Target, a DUF6678 family protein from Flavobacteriaceae: MTKKSELYQIRKKEIRDSRIKETRNFIRSKSFSSLMNNHKWFQIFELIEEQQSEFELKTVRSFEIRKADSILELEKSSILIDNSGEFIEFLELEQITLKNTSELKSELNNLNVDFYEESDKIKIRGYSK

Starting binder, a 125-residue nanobody (VHH): DVQLVESGGGSVQAGGSLRLSCAASGKTSSIKFMGWFRQAPGKEREGVAAGIVGHGKTYYADSVKGRFTVSLDNAENTVYLQMNSLKPEDTALYYCAAIVIPVGLVLKEEYQDYWGQGTQVTVSS

Predicted complex (target, then binder):
Amino acid sequence: MTKKSELYQIRKKEIRDSRIKETRNFIRSKSFSSLMNNHKWFQIFELIEEQQSEFELKTVRSFEIRKADSILELEKSSILIDNSGEFIEFLELEQITLKNTSELKSELNNLNVDFYEESDKIKIRGYSK
Amino acid sequence: DVQLVESGGGSVQAGGSLRLSCAASGKTSSIKFMGWFRQAPGKEREGVAAGIVGHGKTYYADSVKGRFTVSLDNAENTVYLQMNSLKPEDTALYYCAAIVIPVGLVLKEEYQDYWGQGTQVTVSS
């Protein structure tokens, strides 16, 4: 590993750690309770990989609704990438929005995942207020 | 302990095509993304295109969409950039780059972990 490559990796680890810390601090400051962990998010993304062509997401520190249709690395992953090419940690996920299908609802119930319906959509929250 | 070596650069007239290659060696199993950046004289290095290793998803700068295609050969640990309908403003030093730690934005210079030496592309009018 070159000295320049080592510096890039150190800087990136610091950026990731800072982003995780800021996210945890924000959640704590709002008294949000976690509804998910990385394993349960991973199981949900495995379910939807073949069922949904695209989904929407929102992170806890932004009002922006983002679109995604790719999972970076499903096995042992805690990160996804949105359609703009931004990496997002699972712990940042406030909510995802999916197409409402009976198959999806059945699978979510089997995983003991709480969801709510709005018209033709299903919403799954990573946090409660 | 990842090395990236670009090839395929050269001179071409506007409207022409070139294909760049980048071979990765070393600890290549850790690579999550491979892609291409470019730097024209007097300008900042900018992202061009990137692909997810093991997936079909690709990302492009708006300026190259529809003209450039990135592809990956996982068996050869090689990323390609097919550049069609080349314009004089595509003239730049093209760098291969790789991401091991997926943080930030895939087409931003500051989030790449490894860089190649660069290969020159010159497009004459």
């Amino acid at each position: 590993m070159t000295k320049k490559s080592e510096l890039y990796q150190i800087r990136k680890k610091e950026i990731r750690d800072s982003r995780i810390k800021e996210t945890r601090n924000f959640i704590r400051s709002k008294s949000f309770s976690s509804l998910m962990n990385n394993h349960k998010w991973f199981q949900i993304f495995e379910l939807i990989e073949e069922q949904q062509s695209e989904f929407e997401l929102k992170t806890v520190r932004s009002f922006e609704i983002r679109k995604a249709d790719s999972i970076l690395e499903l096995e042992k992953s805690s990160i996804l990438i949105d359609n703009s090419g931004e990496f997002i940690e699972f712990l940042e996920l406030e909510q995802i929005t999916l197409k409402n299908t009976s198959e999806l609802k059945s699978e979510l119930n089997n995983l003991n995942v709480d969801f709510y319906e709005e018209s033709d959509k299903i919403k799954i929250r990573g946090y409660s207020k | 302990d990842v090395q990236l070596v670009e090839s395929g650069g050269g001179s071409v007239q506007a409207g022409g095509s070139l294909r760049l290659s980048c071979a990765a060696s070393g600890k290549t199993s850790s690579i999550k993304f491979m892609g291409w950046f470019r730097q024209a004289p007097g300008k900042e290095r900018e992202g061009v295109a990137a692909g997810i290793v093991g997936h079909g998803k690709t990302y492009y700068a708006d300026s190259v969409k529809g003209r450039f295609t990135v592809s990956l050969d996982n068996a050869e640990n090689t990323v390609y950039l097919q550049m069609n309908s080349l314009k004089p403003e595509d003239t730049a030093l093209y760098y291969c780059a790789a991401i091991v730690i997926p943080v930030g934005l895939v087409l931003k210079e500051e989030y790449q972990d490894y860089w190649g030496q660069g290969t020159q592309v010159t497009v004459s009018s």

The site on the target had a helical part, presenting Ser5, Tyr8, Gln9, Lys12, Ile15 and Arg16, and a part built largely of strands and loops, running from Asp69 to Phe87. In the starting design, binder Phe33 (CDR1), Tyr59 (CDR2) and Ile99, Pro102 and Val106 (CDR3) gathered around a hydrophobic patch formed by target Ile81 and Phe87. The backbone of binder Gly104 and Val106 paired with that of target Phe87 and Gly85, respectively, while other CDR3 residues lay along the helix.

Residues are numbered sequentially along each chain, not by an antibody scheme, and belong to the binder unless assigned to the target. Each step tested one mutation against the best design so far, called the baseline. All structures and binding outcomes described here were computed, and none was measured.

In step 1, the Gln112Ala variant was predicted to bind the target worse and was dropped. This CDR3 glutamine had only grazed target Lys12, and the alanine did no more than brush target Tyr8. Farther away, however, Ile99 lost contact with target Phe87, and Val106 with target Ile81 and Phe87. The glutamine may therefore have mattered mainly by supporting the shape of the loop.

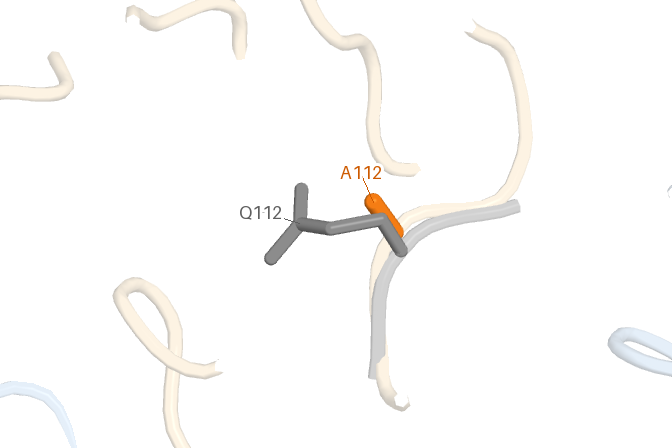
Gln112Ala, with the old side chain in gray and the new one in orange; target residues are blue in close-ups, but none is near enough to appear here. In every panel, a dashed line is a polar contact in that particular model; a bond that most other predictions lack is treated as absent in the text.

The likely effect of Tyr114Ser, in step 2, was that binding became neither stronger nor weaker, so the baseline stood. At the end of CDR3, the tyrosine had rested against target Ser5 and hydrogen-bonded to target Gln9, whereas the short serine scarcely reached either. Tyr111 gained packing against target Lys12, and Val106 lost it against target Ile81. The ring at 114 appeared to be dispensable.

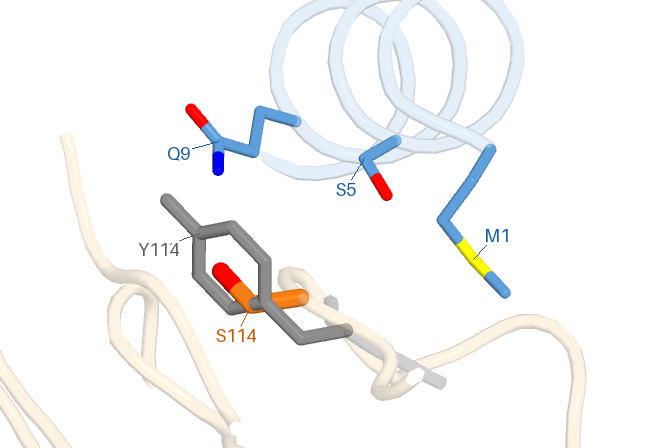
Tyr114Ser beside target Met1, Ser5 and Gln9.

Introducing Asp113Asn in step 3 gave no appreciable shift in predicted binding, and it was not kept. The neutral amide gave up the aspartate's salt bridge to target Lys12 and hydrogen-bonded to target Gln9 instead. The backbone bonds from Ile101 and Tyr111 to target Lys12 disappeared, but new ones joined Glu110 to that lysine and Gln112 to target Tyr8. This rearranged network may have compensated for the missing charge.

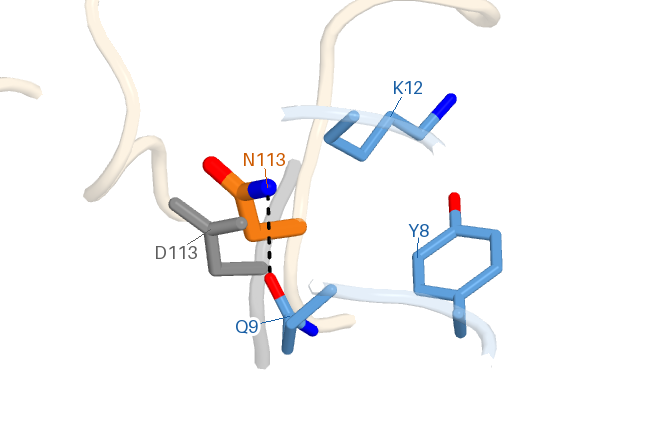
Asp113Asn beside target Tyr8, Gln9 and Lys12.

In step 4, the Leu105Asn variant showed improved predicted binding and became the baseline. Position 105 lay within the stretch of CDR3 that paired with the target backbone, where leucine had simply leaned on target Glu86. Asparagine fitted against target Gly85 and Glu86 and formed hydrogen bonds to that glutamate and to the backbone of target Ser84. A small amide seemed to suit this polar turn better than a hydrocarbon, even though Ile99 lost contact with target Phe87, and Val106 with target Ile81.

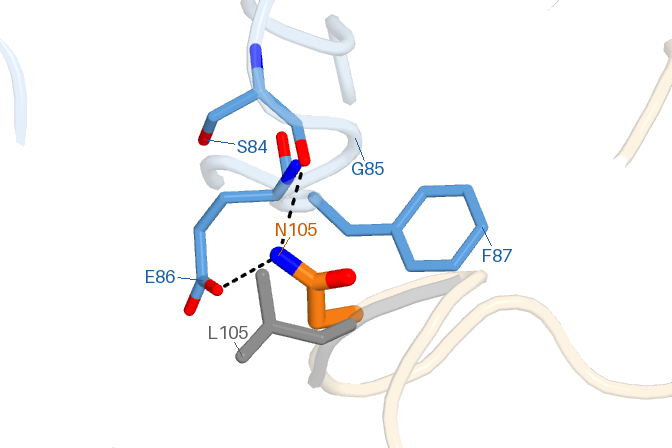
Leu105Asn beside target Ser84, Gly85, Glu86 and Phe87.

The Tyr111Lys variant of step 5 was dropped, with far worse predicted binding. Both residues at this CDR3 position made a backbone hydrogen bond to target Lys12, and Ile99 even regained contact with target Phe87, so the contacts did not explain the loss. One plausible cause was the replacement of an aromatic ring by a positive charge next to the target's own lysine.

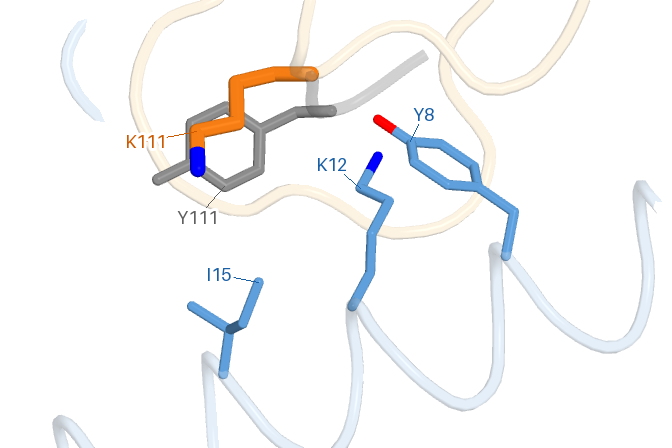
Tyr111Lys beside target Tyr8, Lys12 and Ile15.

In step 6, the expected effect of Gly104Val was weaker binding, and glycine was retained. The backbone pairing with target Phe87 survived, but neighboring Asn105 lost its hydrogen bond to target Glu86, and Asp1 its bond to the backbone of target Thr2. New contacts from Val103 to target Lys12 and from Glu110 to target Tyr8 apparently did not make up the difference. A branched side chain may have crowded or strained this closely fitted part of CDR3.

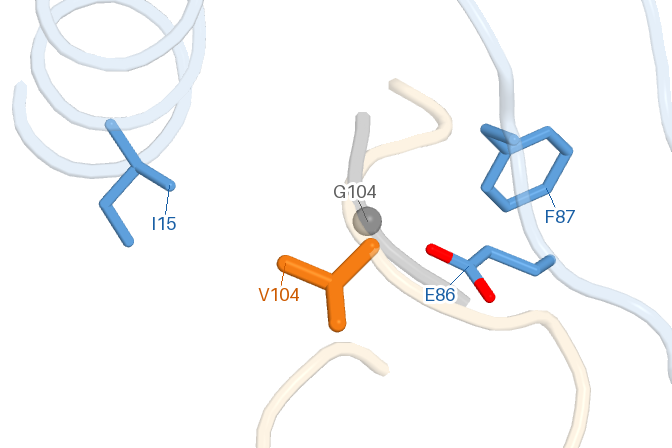
Gly104Val beside target Ile15, Glu86 and Phe87.

Introducing Phe33Tyr in step 7 produced no real shift in modelled binding, leaving the baseline as it was. Either ring at this CDR1 position lay against target Ile81 and Phe87. The added hydroxyl found no hydrogen-bond partner on the target and seemed to offer nothing at this hydrophobic patch.

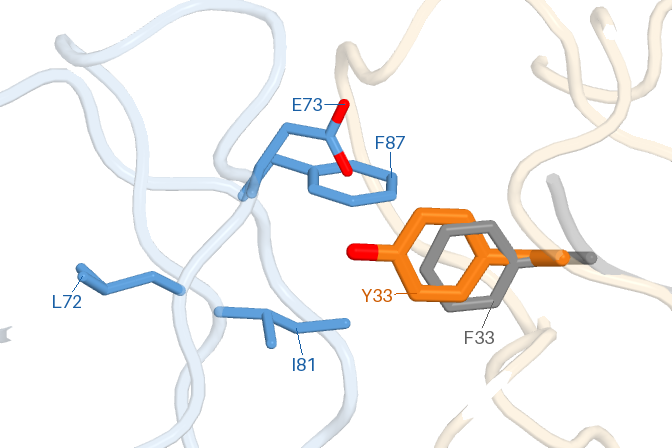
Phe33Tyr beside target Leu72, Glu73, Ile81 and Phe87.

The Tyr114Phe variant in step 8 showed essentially unchanged predicted binding and was set aside. Phenylalanine met target Ser5 just as tyrosine did in this baseline, which suggested that the hydroxyl contributed little.

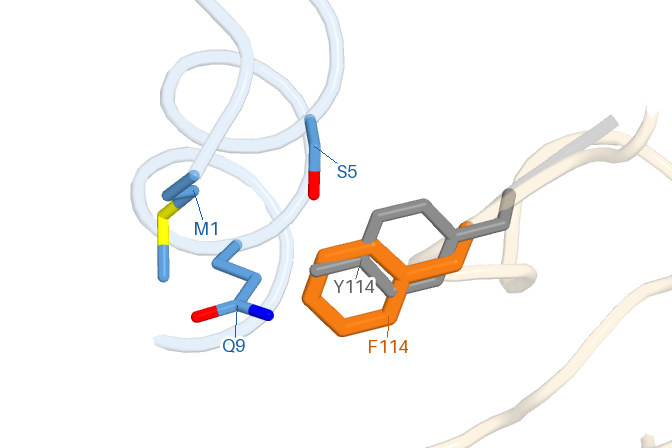
Tyr114Phe beside target Met1, Ser5 and Gln9.

In step 9, the Tyr111Phe variant was predicted to bind better and was kept, so the baseline now carried Asn105 and Phe111. In the preceding baseline, the tyrosine's only steady contact had been its backbone hydrogen bond to target Lys12. Phenylalanine preserved that bond and also settled against target Lys12 and Ile15. Without a hydroxyl to accommodate, the ring probably sat more easily on the nonpolar surface offered by the isoleucine and the lysine's hydrocarbon stem.

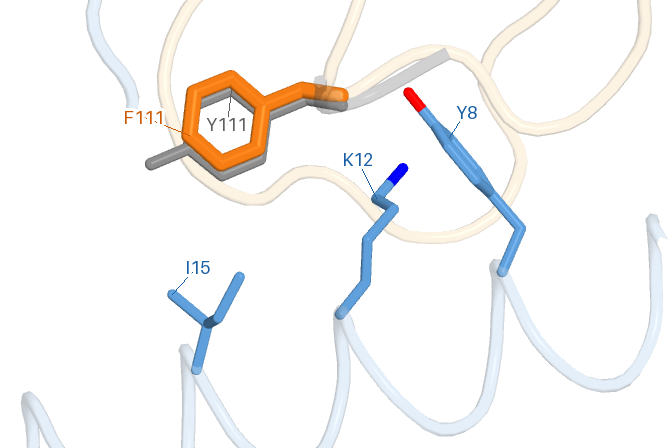
Tyr111Phe beside target Tyr8, Lys12 and Ile15.

The computed effect of Asn105Ser, in step 10, was neither stronger nor weaker binding, and asparagine stayed. Serine still touched target Glu86, but lacked the hydrogen bonds to target Ser84 and Glu86 and the contact with target Gly85. Because these losses carried no evident cost, the gain in step 4 may have owed more to removing leucine from a polar setting than to any particular bond.

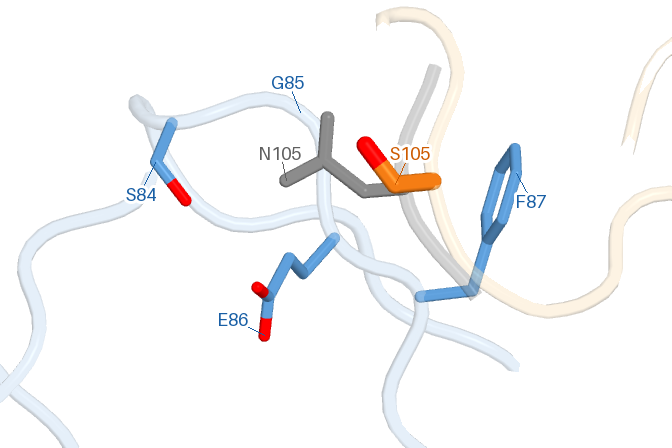
Asn105Ser beside target Ser84, Gly85, Glu86 and Phe87.

Introducing Phe111Glu in step 11 brought a decline in predicted binding, and it was rejected. Glutamate held the backbone bond to target Lys12 but lost the ring's packing against target Lys12 and Ile15, while Asp113 lost its backbone bond to target Ser5. No salt bridge formed between the glutamate and the lysine. This position seemed to need nonpolar surface more than a complementary charge.

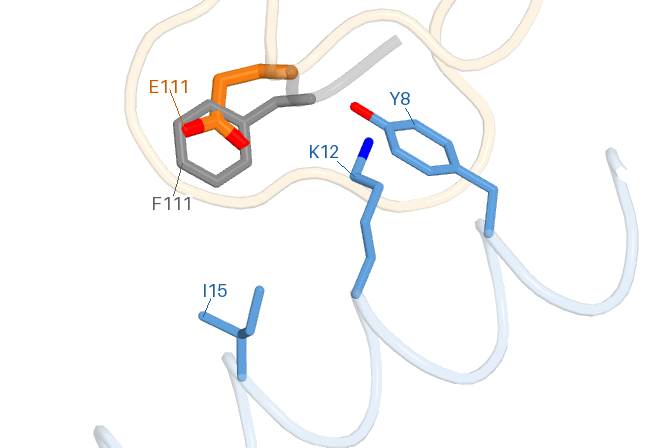
Phe111Glu beside target Tyr8, Lys12 and Ile15.

In step 12, Phe33Tyr was tried on the newer baseline, where it showed reduced predicted binding and was discarded. Phenylalanine here reached target Leu74 as well as target Ile81 and Phe87. Tyrosine lost the leucine contact and hydrogen-bonded to target Glu73, and Lys32 gained a salt bridge to target Glu75. These polar additions apparently did not repay the lost hydrophobic fit. A mutation that had been neutral in step 7 was thus unfavorable in a slightly different background.

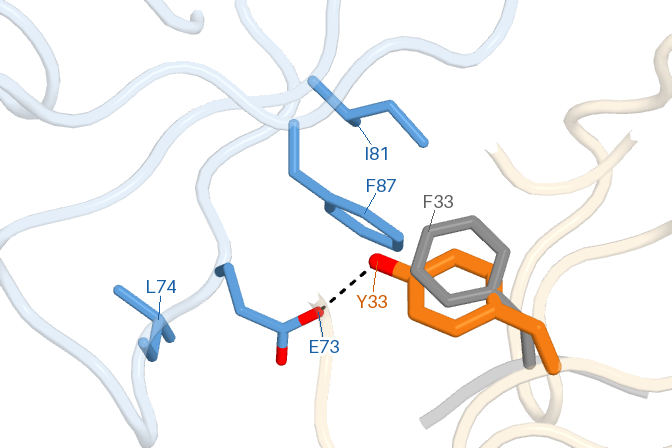
Phe33Tyr beside target Glu73, Leu74, Ile81 and Phe87.

The Tyr114His variant of step 13 gave no predicted gain or loss and was not adopted. Histidine only skimmed target Ser5 and Gln9, where tyrosine had sat against the serine. As in steps 2 and 8, little seemed to depend on this side chain.

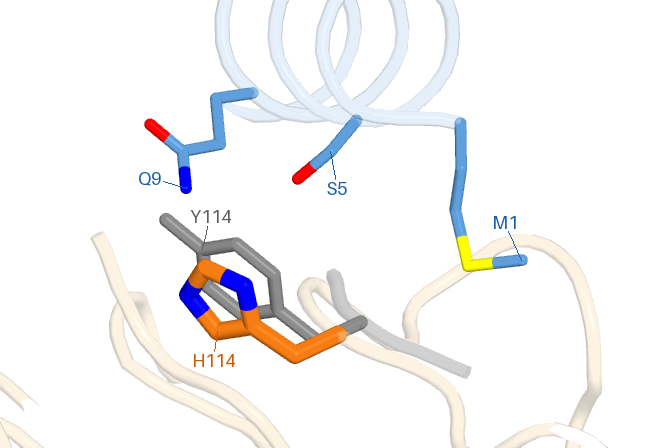
Tyr114His beside target Met1, Ser5 and Gln9.

In step 14, Glu110Val was expected to leave binding about as strong as before, and the baseline was unchanged. Neither residue made a lasting contact with the target, which probably explained why this CDR3 position tolerated the exchange of a charge for a hydrophobic group.

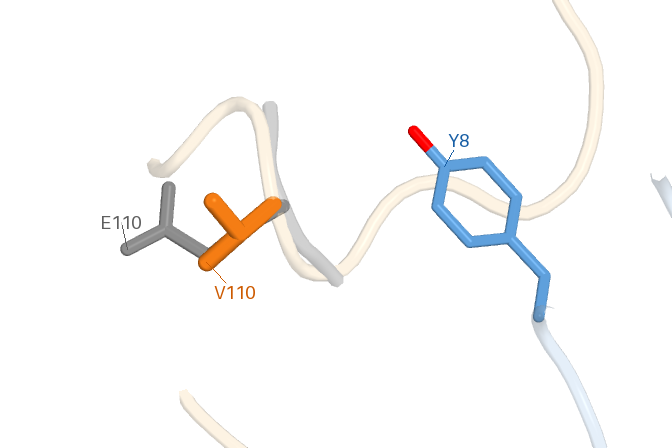
Glu110Val beside target Tyr8.

Introducing Val103Ile in step 15 yielded no notable shift in predicted binding, so it was not carried forward. This CDR3 valine had lain against target Lys12, Ile15 and Arg16. Isoleucine, although larger, engaged only the lysine and arginine, and Asp113 lost its packing against target Gln9. Extra hydrophobic bulk offered no apparent advantage here.

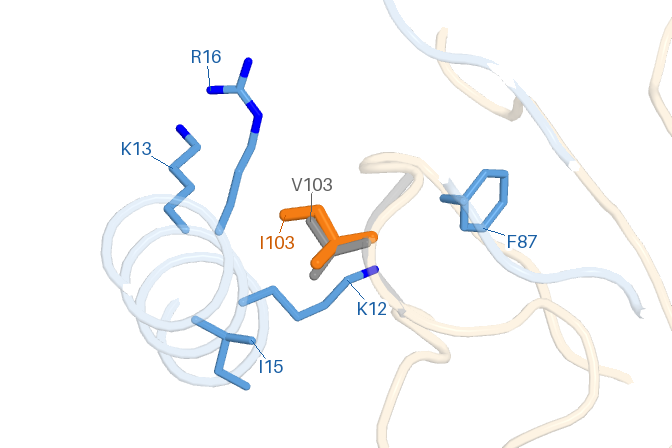
Val103Ile beside target Lys12, Lys13, Ile15, Arg16 and Phe87.

The Phe111Ile variant in step 16 showed reduced modelled binding, and phenylalanine was retained. Isoleucine maintained both the backbone bond and the packing with target Lys12, but no longer reached target Ile15. Hydrophobicity alone thus seemed insufficient, and the reach and flat face of the ring probably mattered too.

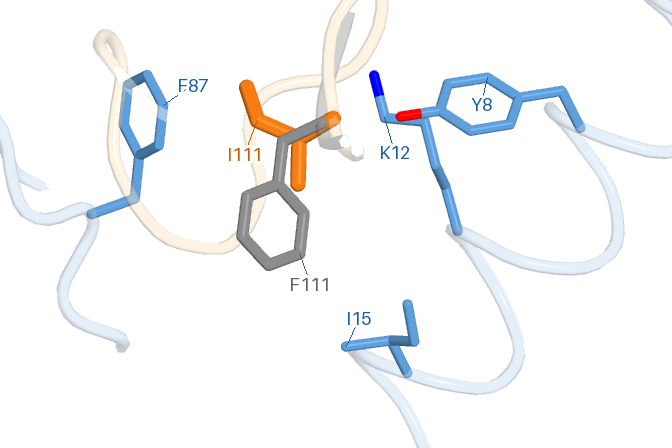
Phe111Ile beside target Tyr8, Lys12, Ile15 and Phe87.

In step 17, the Val103Ser variant was predicted to bind better and became the baseline, adding Ser103 to Asn105 and Phe111. Of the valine's contacts with target Lys12, Ile15 and Arg16, serine kept only the last. Packing also lapsed between Lys57 and target Asp69 and between Ile101 and target Lys12, as did the bond from Asn105 to target Ser84. The contacts therefore did not account for the improvement. A small polar residue may have been easier to accommodate beside the charged side chains of the helix.

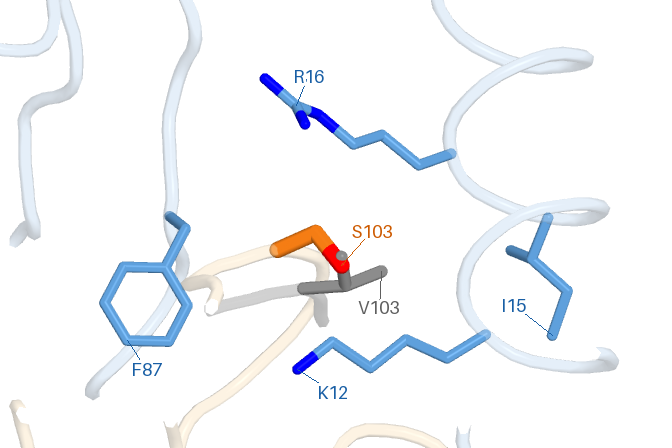
Val103Ser beside target Lys12, Ile15, Arg16 and Phe87.

The predicted effect of Asp113Ala, in step 18, was much weaker binding, and it was rejected. Aspartate had formed a salt bridge with target Lys12 and a backbone hydrogen bond with target Gln9, whereas alanine merely rested on target Tyr8. Ile101 and Phe111 also lost their backbone bonds to target Lys12, and Phe111 came away from target Ile15. The aspartate probably held the lysine in place for the surrounding loop, and alanine, unlike asparagine in step 3, supported no substitute network.

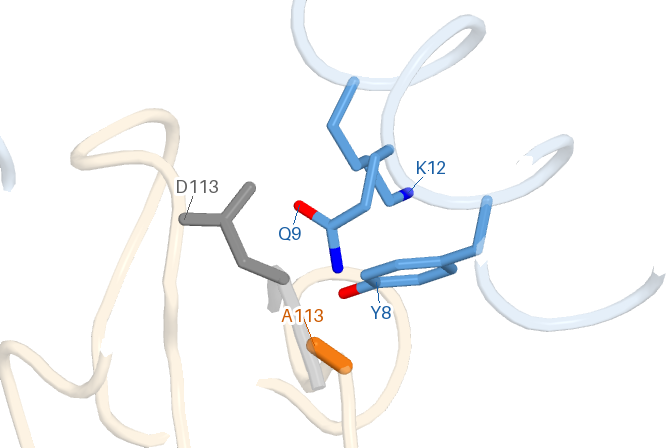
Asp113Ala beside target Tyr8, Gln9 and Lys12.

The best design overall combined Val103Ser, Leu105Asn and Tyr111Phe. It was predicted to bind far better than the starting nanobody, and its interface was modelled with confidence.

Final binder: DVQLVESGGGSVQAGGSLRLSCAASGKTSSIKFMGWFRQAPGKEREGVAAGIVGHGKTYYADSVKGRFTVSLDNAENTVYLQMNSLKPEDTALYYCAAIVIPSGNVLKEEFQDYWGQGTQVTVSS

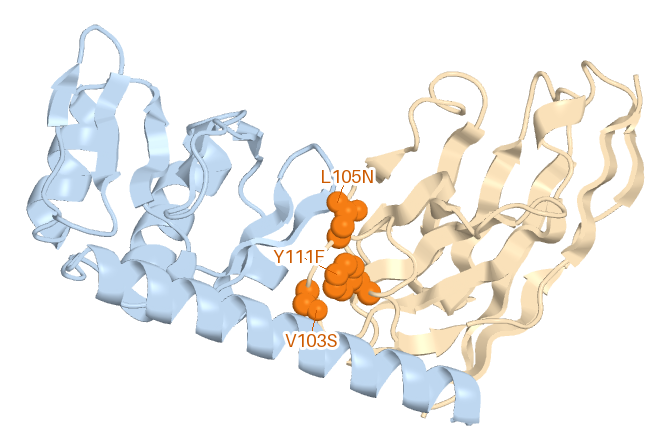
The whole final complex, with the target in pale blue, the binder in pale orange and the side chains that differ from the start as orange spheres.

Taken together, the predictions favored a binder that covered the target's hydrophobic patch while holding target Lys12 on the helix. At the patch, Phe33, Tyr59, Ile99, Pro102 and Val106 surrounded target Ile81 and Phe87, with a salt bridge from Lys57 to target Asp69 nearby. Of these binder residues only Phe33 was varied, and tyrosine there was neutral at best. Where CDR3 paired with the target backbone, the predictions preferred glycine to valine at 104 and a small polar residue at 105, either asparagine or serine.

Along the helix, the predictions favored serine over a branched hydrophobic residue at 103, and phenylalanine at 111 to span target Lys12 and Ile15. Position 113 called for a polar side chain, with aspartate pairing with target Lys12 and asparagine doing about as well in the starting background. Positions 110 and 114 tolerated the replacements tried. The changes to avoid were alanine at 112 or 113, and isoleucine or a charge of either sign at 111, with Asp113Ala and Tyr111Lys predicted to cost the most.